Target, a GIY-YIG domain-containing protein: MNYTYILRCADGSLYCGWTNHLDKRIEAHNLGKGAKYTKGRRPVTLAYYEEFTTREEAMKREAAIKRLSRQEKLKLID

Starting binder, a nanobody: EVQLLESGGGEVQPGGSLRLSCAASGFTFSERVMSWYRQAPGKQREWVSTINSDGSANYAESVKGRFTISRDNAKNTLYLQMSSLRAEDTAVYYCAKSPASTSTLKLKDRFIRYWGQGTLVTVKP

Co-folded model of the target and the binder:
């Protein structure tokens, strides 16, 4: 299973990514091994995710979410 | 603010039935995945059931065939119909707002931000 996700960072910013291992990926972000953006904005928490059977779907959705404004991303989180 | 309030718990004999309710507010209930969890005395909280926005549902193997999750989007209310209750079903039952738009999986409780306060179900031995 593949996941597209949004993290809430410590500074209130939102980070979007994809993974095939959601819990391990969130832990990697919090250990500073996830992404440059999140390394300085730890701790991060899971705000939102979607499931896909293929990585291509998850990657396509990640690209789509990254194009959204902050307010549009907040509507996904609700 | 997100609020979840469970009700409907109580004492029941083995083989009996109960219906739990969860009143939800502070978010767009009809668009969100909702779940039930439970915590027996001295044990970790465990996933029971999840219902997607389209009404499709998944269940823990231990409750499959005995419990039915449902939702009433007009009333912003989540339900759990429990039947054929057993002593091992004794627990505090929690309503949870999932951070997923669609889920086929049990989500570990550490990924849930919003919980109700719980309603106690006691199945007498």
């Amino acid at each position: 299973m593949n996941y597209t996700y949004i993290l809430r960072c410590a500074d209130g910013s939102l980070y979007c990514g994809w993974t095939n291992h959601l819990d391990k990926r969130i832990e990697a972000h919090n250990l500073g091994k996830g992404a440059k953006y999140t390394k300085g904005r730890r701790p991060v928490t899971l705000a939102y995710y979607e499931e896909f059977t293929t990585r291509e779907e998850a990657m396509k959705r990640e690209a789509a979410i990254k194009r959204l404004s902050r307010q549009e991303k907040l509507k996904l989180i609700d | 603010e997100v609020q979840l309030l469970e009700s409907g718990g109580g004492e029941v004999q083995p083989g009996g039935s109960l219906r739990l309710s969860c009143a939800a507010s502070g978010f767009t209930f009809s668009e969100r995945v909702m779940s039930w969890y439970r915590q027996a005395p001295g044990k970790q909280r465990e996933w029971v059931s999840t219902i997607n926005s389209d009404g499709s549902a998944n269940y823990a193997e231990s409750v499959k065939g005995r419990f039915t999750i449902s939702r009433d989007n007009a009333k912003n209310t989540l339900y759990l119909q429990m039947s054929s209750l057993r002593a091992e079903d004794t627990a505090v039952y929690y309503c949870a707002k999932s951070p997923a738009s669609t889920s086929t999986l049990k989500l570990k409780d550490r990924f849930i931000r919003y919980w109700g306060q719980g309603t106690l179900v006691t199945v007498k031995p």

The site spans target strand residues Y3, L46, Y48, Y49 and E51, flanked by helical D23 and I26 and by K75 to D78 at the chain's end. The binder's CDR3 covers most of it, while CDR1 reaches that end. Numbering is sequential along each chain, without an antibody scheme.

All structures, and all verdicts on whether binding rises, falls or holds, are computed rather than measured. Each design is compared with the reference, the best design so far.

Problem 1. Describe the predicted binding consequence of S103G.

Solution. None. Binder S103, in CDR3, hydrogen-bonds to target Y49 and E51. Glycine gives up those bonds, and neighboring T104 loses its own to E51, so this polar network appears dispensable. The starting design remains the reference.

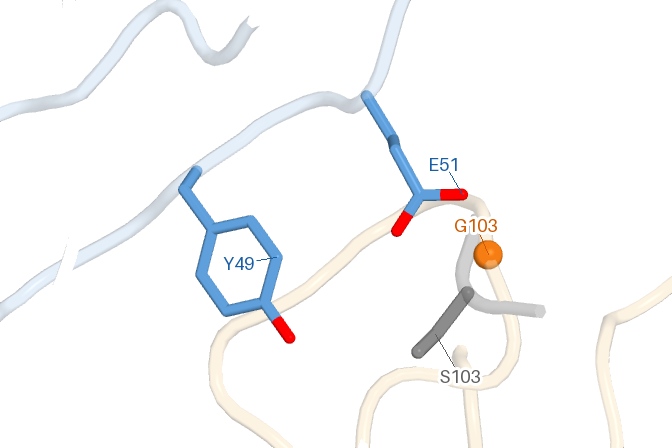
S103G with target Y49 and E51, showing the old side chain in gray, the new residue in orange and the target's residues in blue. Only one of the repeated predictions is pictured each time, with dashes for its possible hydrogen bonds; only those that persist from model to model count as bonds in the text.

Problem 2. With T104L, is modelled binding tightened or loosened?

Solution. Seemingly neither. Binder T104 hydrogen-bonds to target E51 through both backbone and side chain, whereas leucine only grazes it. New packing elsewhere, including binder S103 against Y49 and E51, may offset the loss. The mutation is not kept.

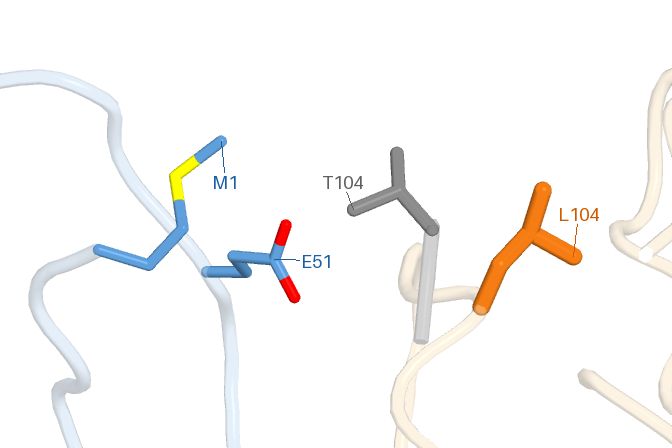
T104L with target M1 and E51.

Problem 3. In your view, is V33A expected to make the binder stick better?

Solution. Yes, it improves predicted binding. Neither valine nor alanine at this CDR1 position keeps contact with the target, so the effect is presumably indirect. Binder R32 trades a bond to the target's K75 backbone for one to I77 and loses its D78 salt bridge, while binder R110 switches its salt bridge from D23 to E27. These exchanges do not clearly explain the gain. V33A joins the reference.

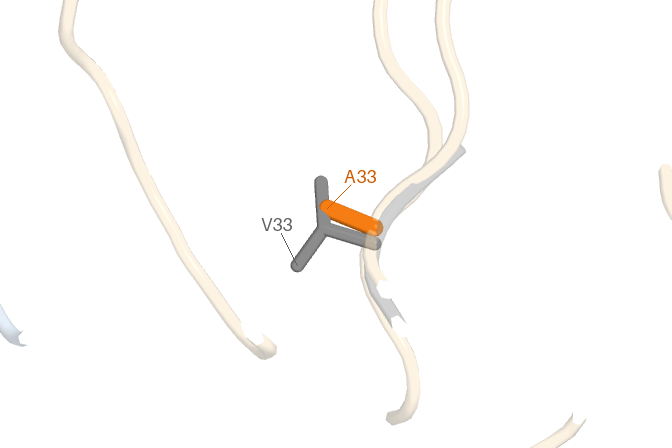
V33A, with no target residue near enough to draw.

Problem 4. Does L105R reduce predicted binding?

Solution. No, it holds. Binder L105 rests against target Y3, L22 and Y49, and its backbone bonds to E51. Of these partners arginine retains only Y3, but it adds a hydrogen bond there and a salt bridge with D23, which plausibly compensate. The reference keeps leucine.

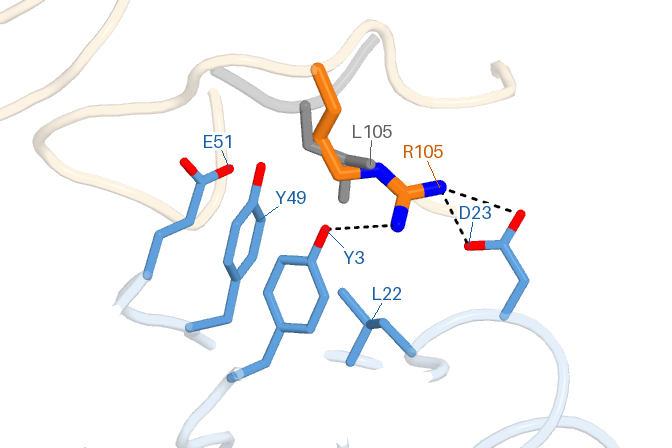
L105R with target Y3, L22, D23, Y49 and E51.

Problem 5. Give a verdict on the computed effect of K106P on binding.

Solution. Improvement. Neither residue at this CDR3 position has a lasting target contact, and contacts elsewhere are unchanged. Proline restricts the backbone and may steady the loop in its bound shape, though that is an inference. K106P is carried forward with V33A.

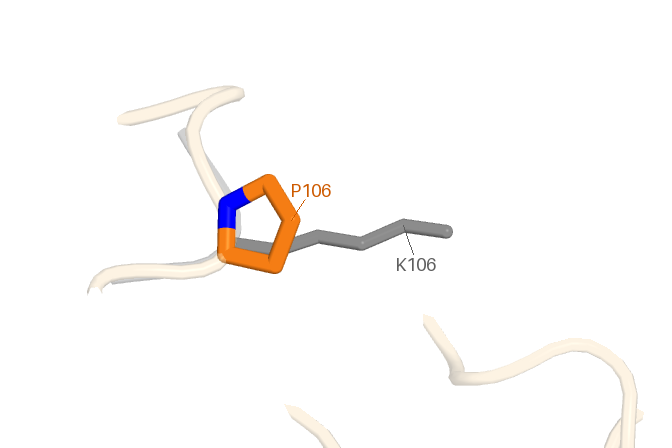
K106P, with no target residue within drawing range.

Problem 6. Does F111Y tighten or loosen modelled binding?

Solution. It tightens it, by the look of it. Binder F111 lies against target D23 and I26. Tyrosine preserves that packing, reaches L46 and hydrogen-bonds to D23. A ring bearing a hydroxyl seems well suited to this border between nonpolar and acidic surface. Binder K108 and R110 also gain contacts with D23, although some hydrogen bonds to target E51 and D78 disappear. F111Y joins the reference.

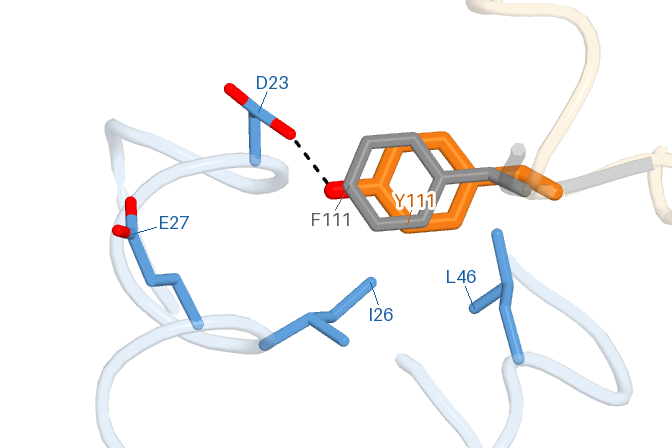
F111Y with target D23, I26, E27 and L46.

Problem 7. Would you expect R32K to make the binder stick better?

Solution. No, it makes predicted binding worse. Binder R32, in CDR1, hydrogen-bonds to the backbone of target L76 and I77. Lysine does the same and also touches D78, so the contacts do not explain the decline. Arginine's broad, flat head may simply offer better bonding geometry. R32 stays.

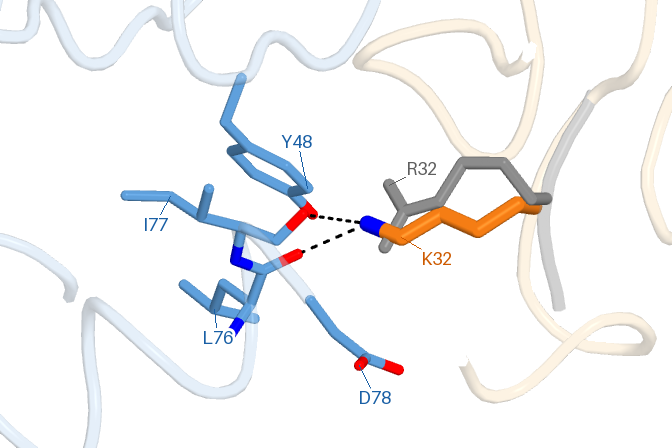
R32K with target Y48, L76, I77 and D78.

Problem 8. With K106P/F111Y now in the reference, does L105R reduce predicted binding?

Solution. Yes, it reduces it sharply. Leucine's packing against target Y3, L22 and Y49 gives way to a glancing touch on Y3. Unlike in design 4, arginine forms no salt bridge with D23, and binder R110 loses its own. The altered loop may leave arginine no way to compensate, a reminder that a mutation's effect depends on its background. L105 stays.

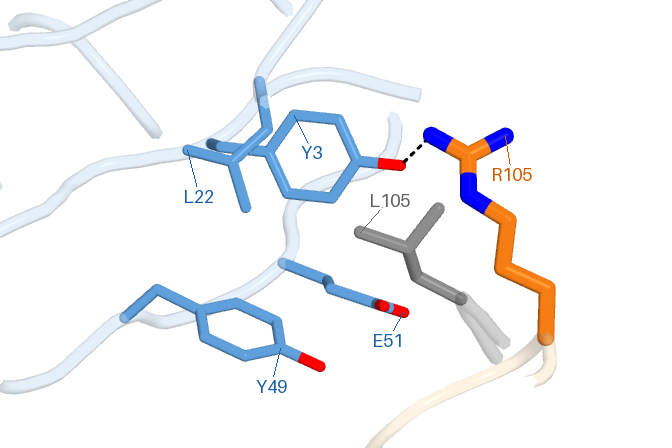
L105R with target Y3, L22, Y49 and E51.

Problem 9. Sum up the predicted binding consequence of P99Q.

Solution. Decline, and a large one. Binder P99, in CDR3, sits against target L46 and Y49 and makes a backbone-to-backbone hydrogen bond with Y49. With glutamine, the binder cannot be placed reliably. A compact, rigid, nonpolar ring probably anchors the loop here in a way a flexible polar chain cannot. The mutation is dropped.

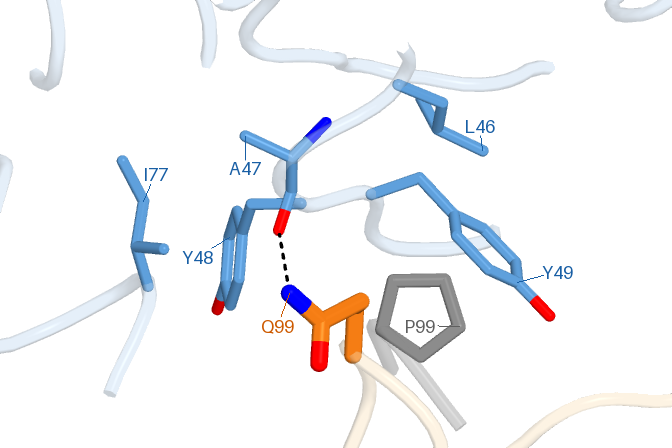
P99Q with target L46, A47, Y48, Y49 and I77.

Problem 10. With L105D, is computed binding tightened or loosened?

Solution. Greatly loosened, by the look of it. Aspartate gives up leucine's contacts with target Y3, L22 and Y49 and finds no stable replacement, while binder S103 stops packing against Y49. A short, charged side chain seems a poor match for this largely nonpolar patch, especially with acidic E51 nearby. The reference is unchanged.

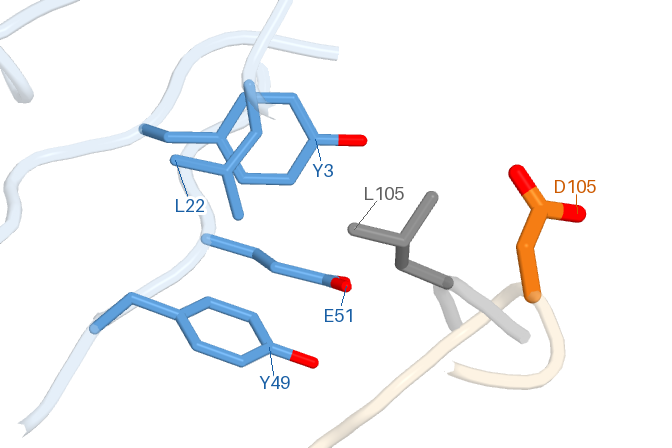
L105D with target Y3, L22, Y49 and E51.

Problem 11. What is your view: is K97R predicted to make the binder stick better?

Solution. No, predicted binding becomes far worse. At the base of CDR3, lysine and arginine alike only brush target I77 and D78, and binder S103 even regains a bond to E51. The contacts leave the loss unexplained, though the bulkier head may fit poorly beneath the loop. K97 stays.

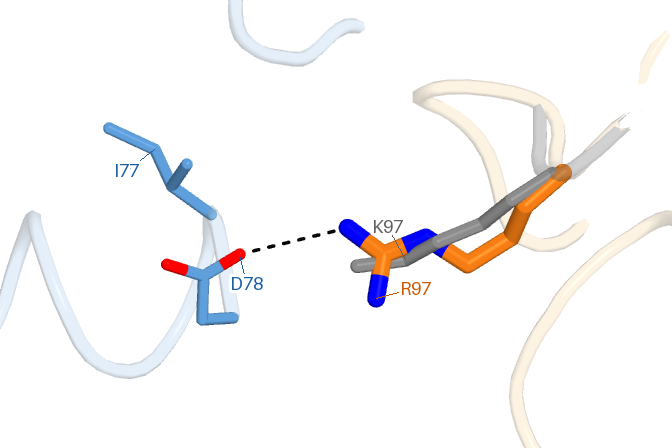
K97R with target I77 and D78.

Problem 12. Does S103G reduce modelled binding in the current reference?

Solution. No, it holds. Serine bonds to and leans on target Y49, while glycine bonds to it through the backbone. Binder T104 loses its hold on E51, but binder S101 gains contacts with Y48 and Y49, perhaps balancing the loss. As in design 1, the serine side chain looks optional, but the mutation is not adopted.

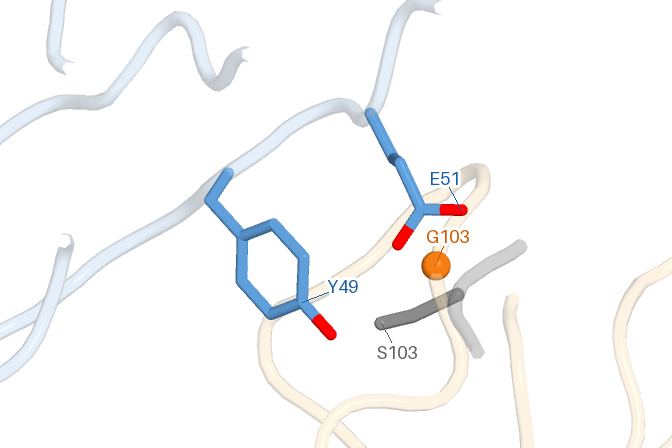
S103G with target Y49 and E51.

Problem 13. Describe the expected effect of T104S on binding.

Solution. Decline. Serine preserves threonine's hydrogen bonds to target E51 but, lacking the methyl group, no longer packs against it. Since leucine is tolerated without those bonds in design 2, some side-chain bulk may matter more than the hydroxyl, although the references differ. T104 stays.

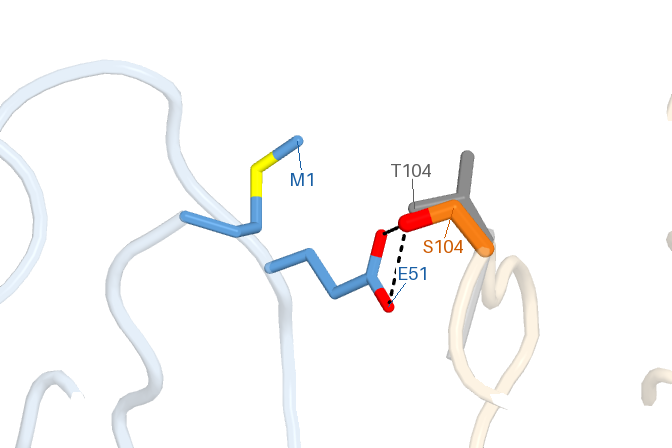
T104S with target M1 and E51.

Problem 14. With T102I, is predicted binding tightened or loosened?

Solution. Loosened, it appears. Binder T102, in CDR3, only skims target E51, and isoleucine has no persistent contact. Binder T104 loses its packing against E51, yet other residues gain hydrogen bonds to E51 and D78, so the contacts offer no clear cause. The reference keeps threonine.

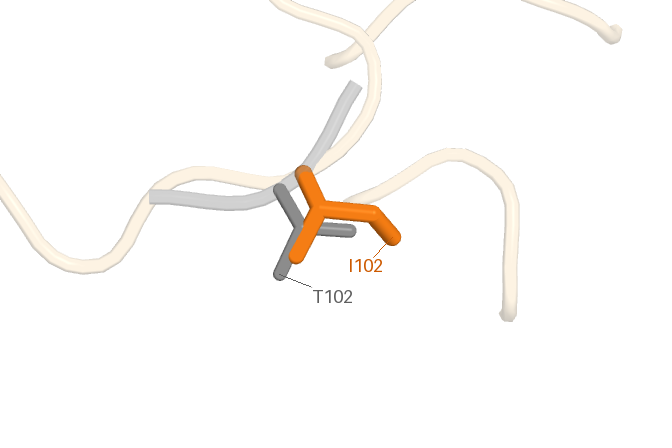
T102I, with no target residue close enough to show.

Problem 15. Should we expect S98T to make the binder stick better?

Solution. Yes, it improves computed binding. Either residue makes only marginal contact with target Y49. Further along CDR3, however, S103 and the L105 backbone gain hydrogen bonds to target E51, and Y111 gains one to the D23 backbone, while T104 loses its packing against E51. The branched threonine may help position the loop. S98T joins the reference.

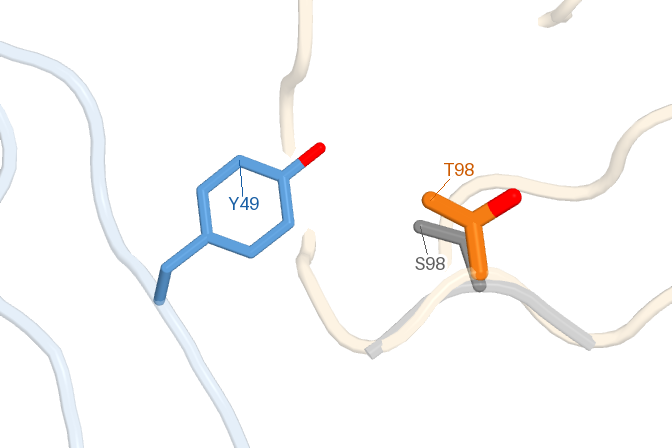
S98T with target Y49.

Problem 16. Does P99F reduce predicted binding?

Solution. Yes, it reduces it severely. Phenylalanine spreads across target L46, A47, Y48 and Y49, but proline's backbone bond to Y49 is gone. Binder A100 and S103 also stop packing against Y49, and S103 loses its E51 bond. Together with P99Q, this suggests that proline's shape matters more than added nonpolar surface. P99 stays.

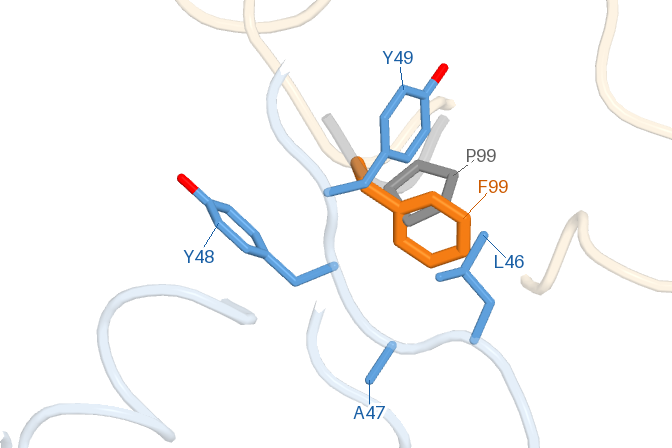
P99F with target L46, A47, Y48 and Y49.

The best design overall is V33A/S98T/K106P/F111Y, which has a confidently modelled interface and is predicted to bind far better than the start.

Its sequence: EVQLLESGGGEVQPGGSLRLSCAASGFTFSERAMSWYRQAPGKQREWVSTINSDGSANYAESVKGRFTISRDNAKNTLYLQMSSLRAEDTAVYYCAKTPASTSTLPLKDRYIRYWGQGTLVTVKP

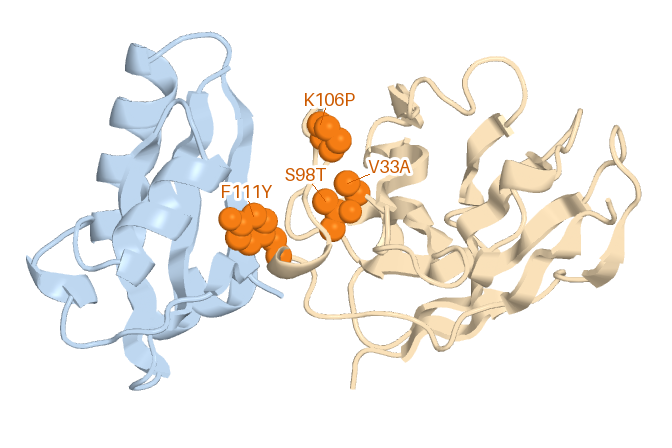
The final complex, with the target in pale blue, the binder in pale orange and side chains that differ from the start as orange spheres.

Against this target, the predictions favor a CDR3 that covers the nonpolar patch and pairs with the acids at its edges. Binder P99 sits on target L46 and Y49, supported by A100 and L107, and L105 covers target Y3 and L22. Tyrosine at binder position 111 combines packing with a bond to target D23, whose charge is met by binder K108 and R110. In CDR1, arginine at 32 is preferred for the target's backbone near L76. With little or no direct contact, binder A33, T98 and P106 are also favored, possibly because they shape the loops.

The predictions tolerate glycine at binder position 103, but they argue against replacing P99, placing a charge at 105, trimming T104 to serine or putting isoleucine at 102. They also disfavor swapping lysine and arginine at 32 or 97, even though the charge is preserved.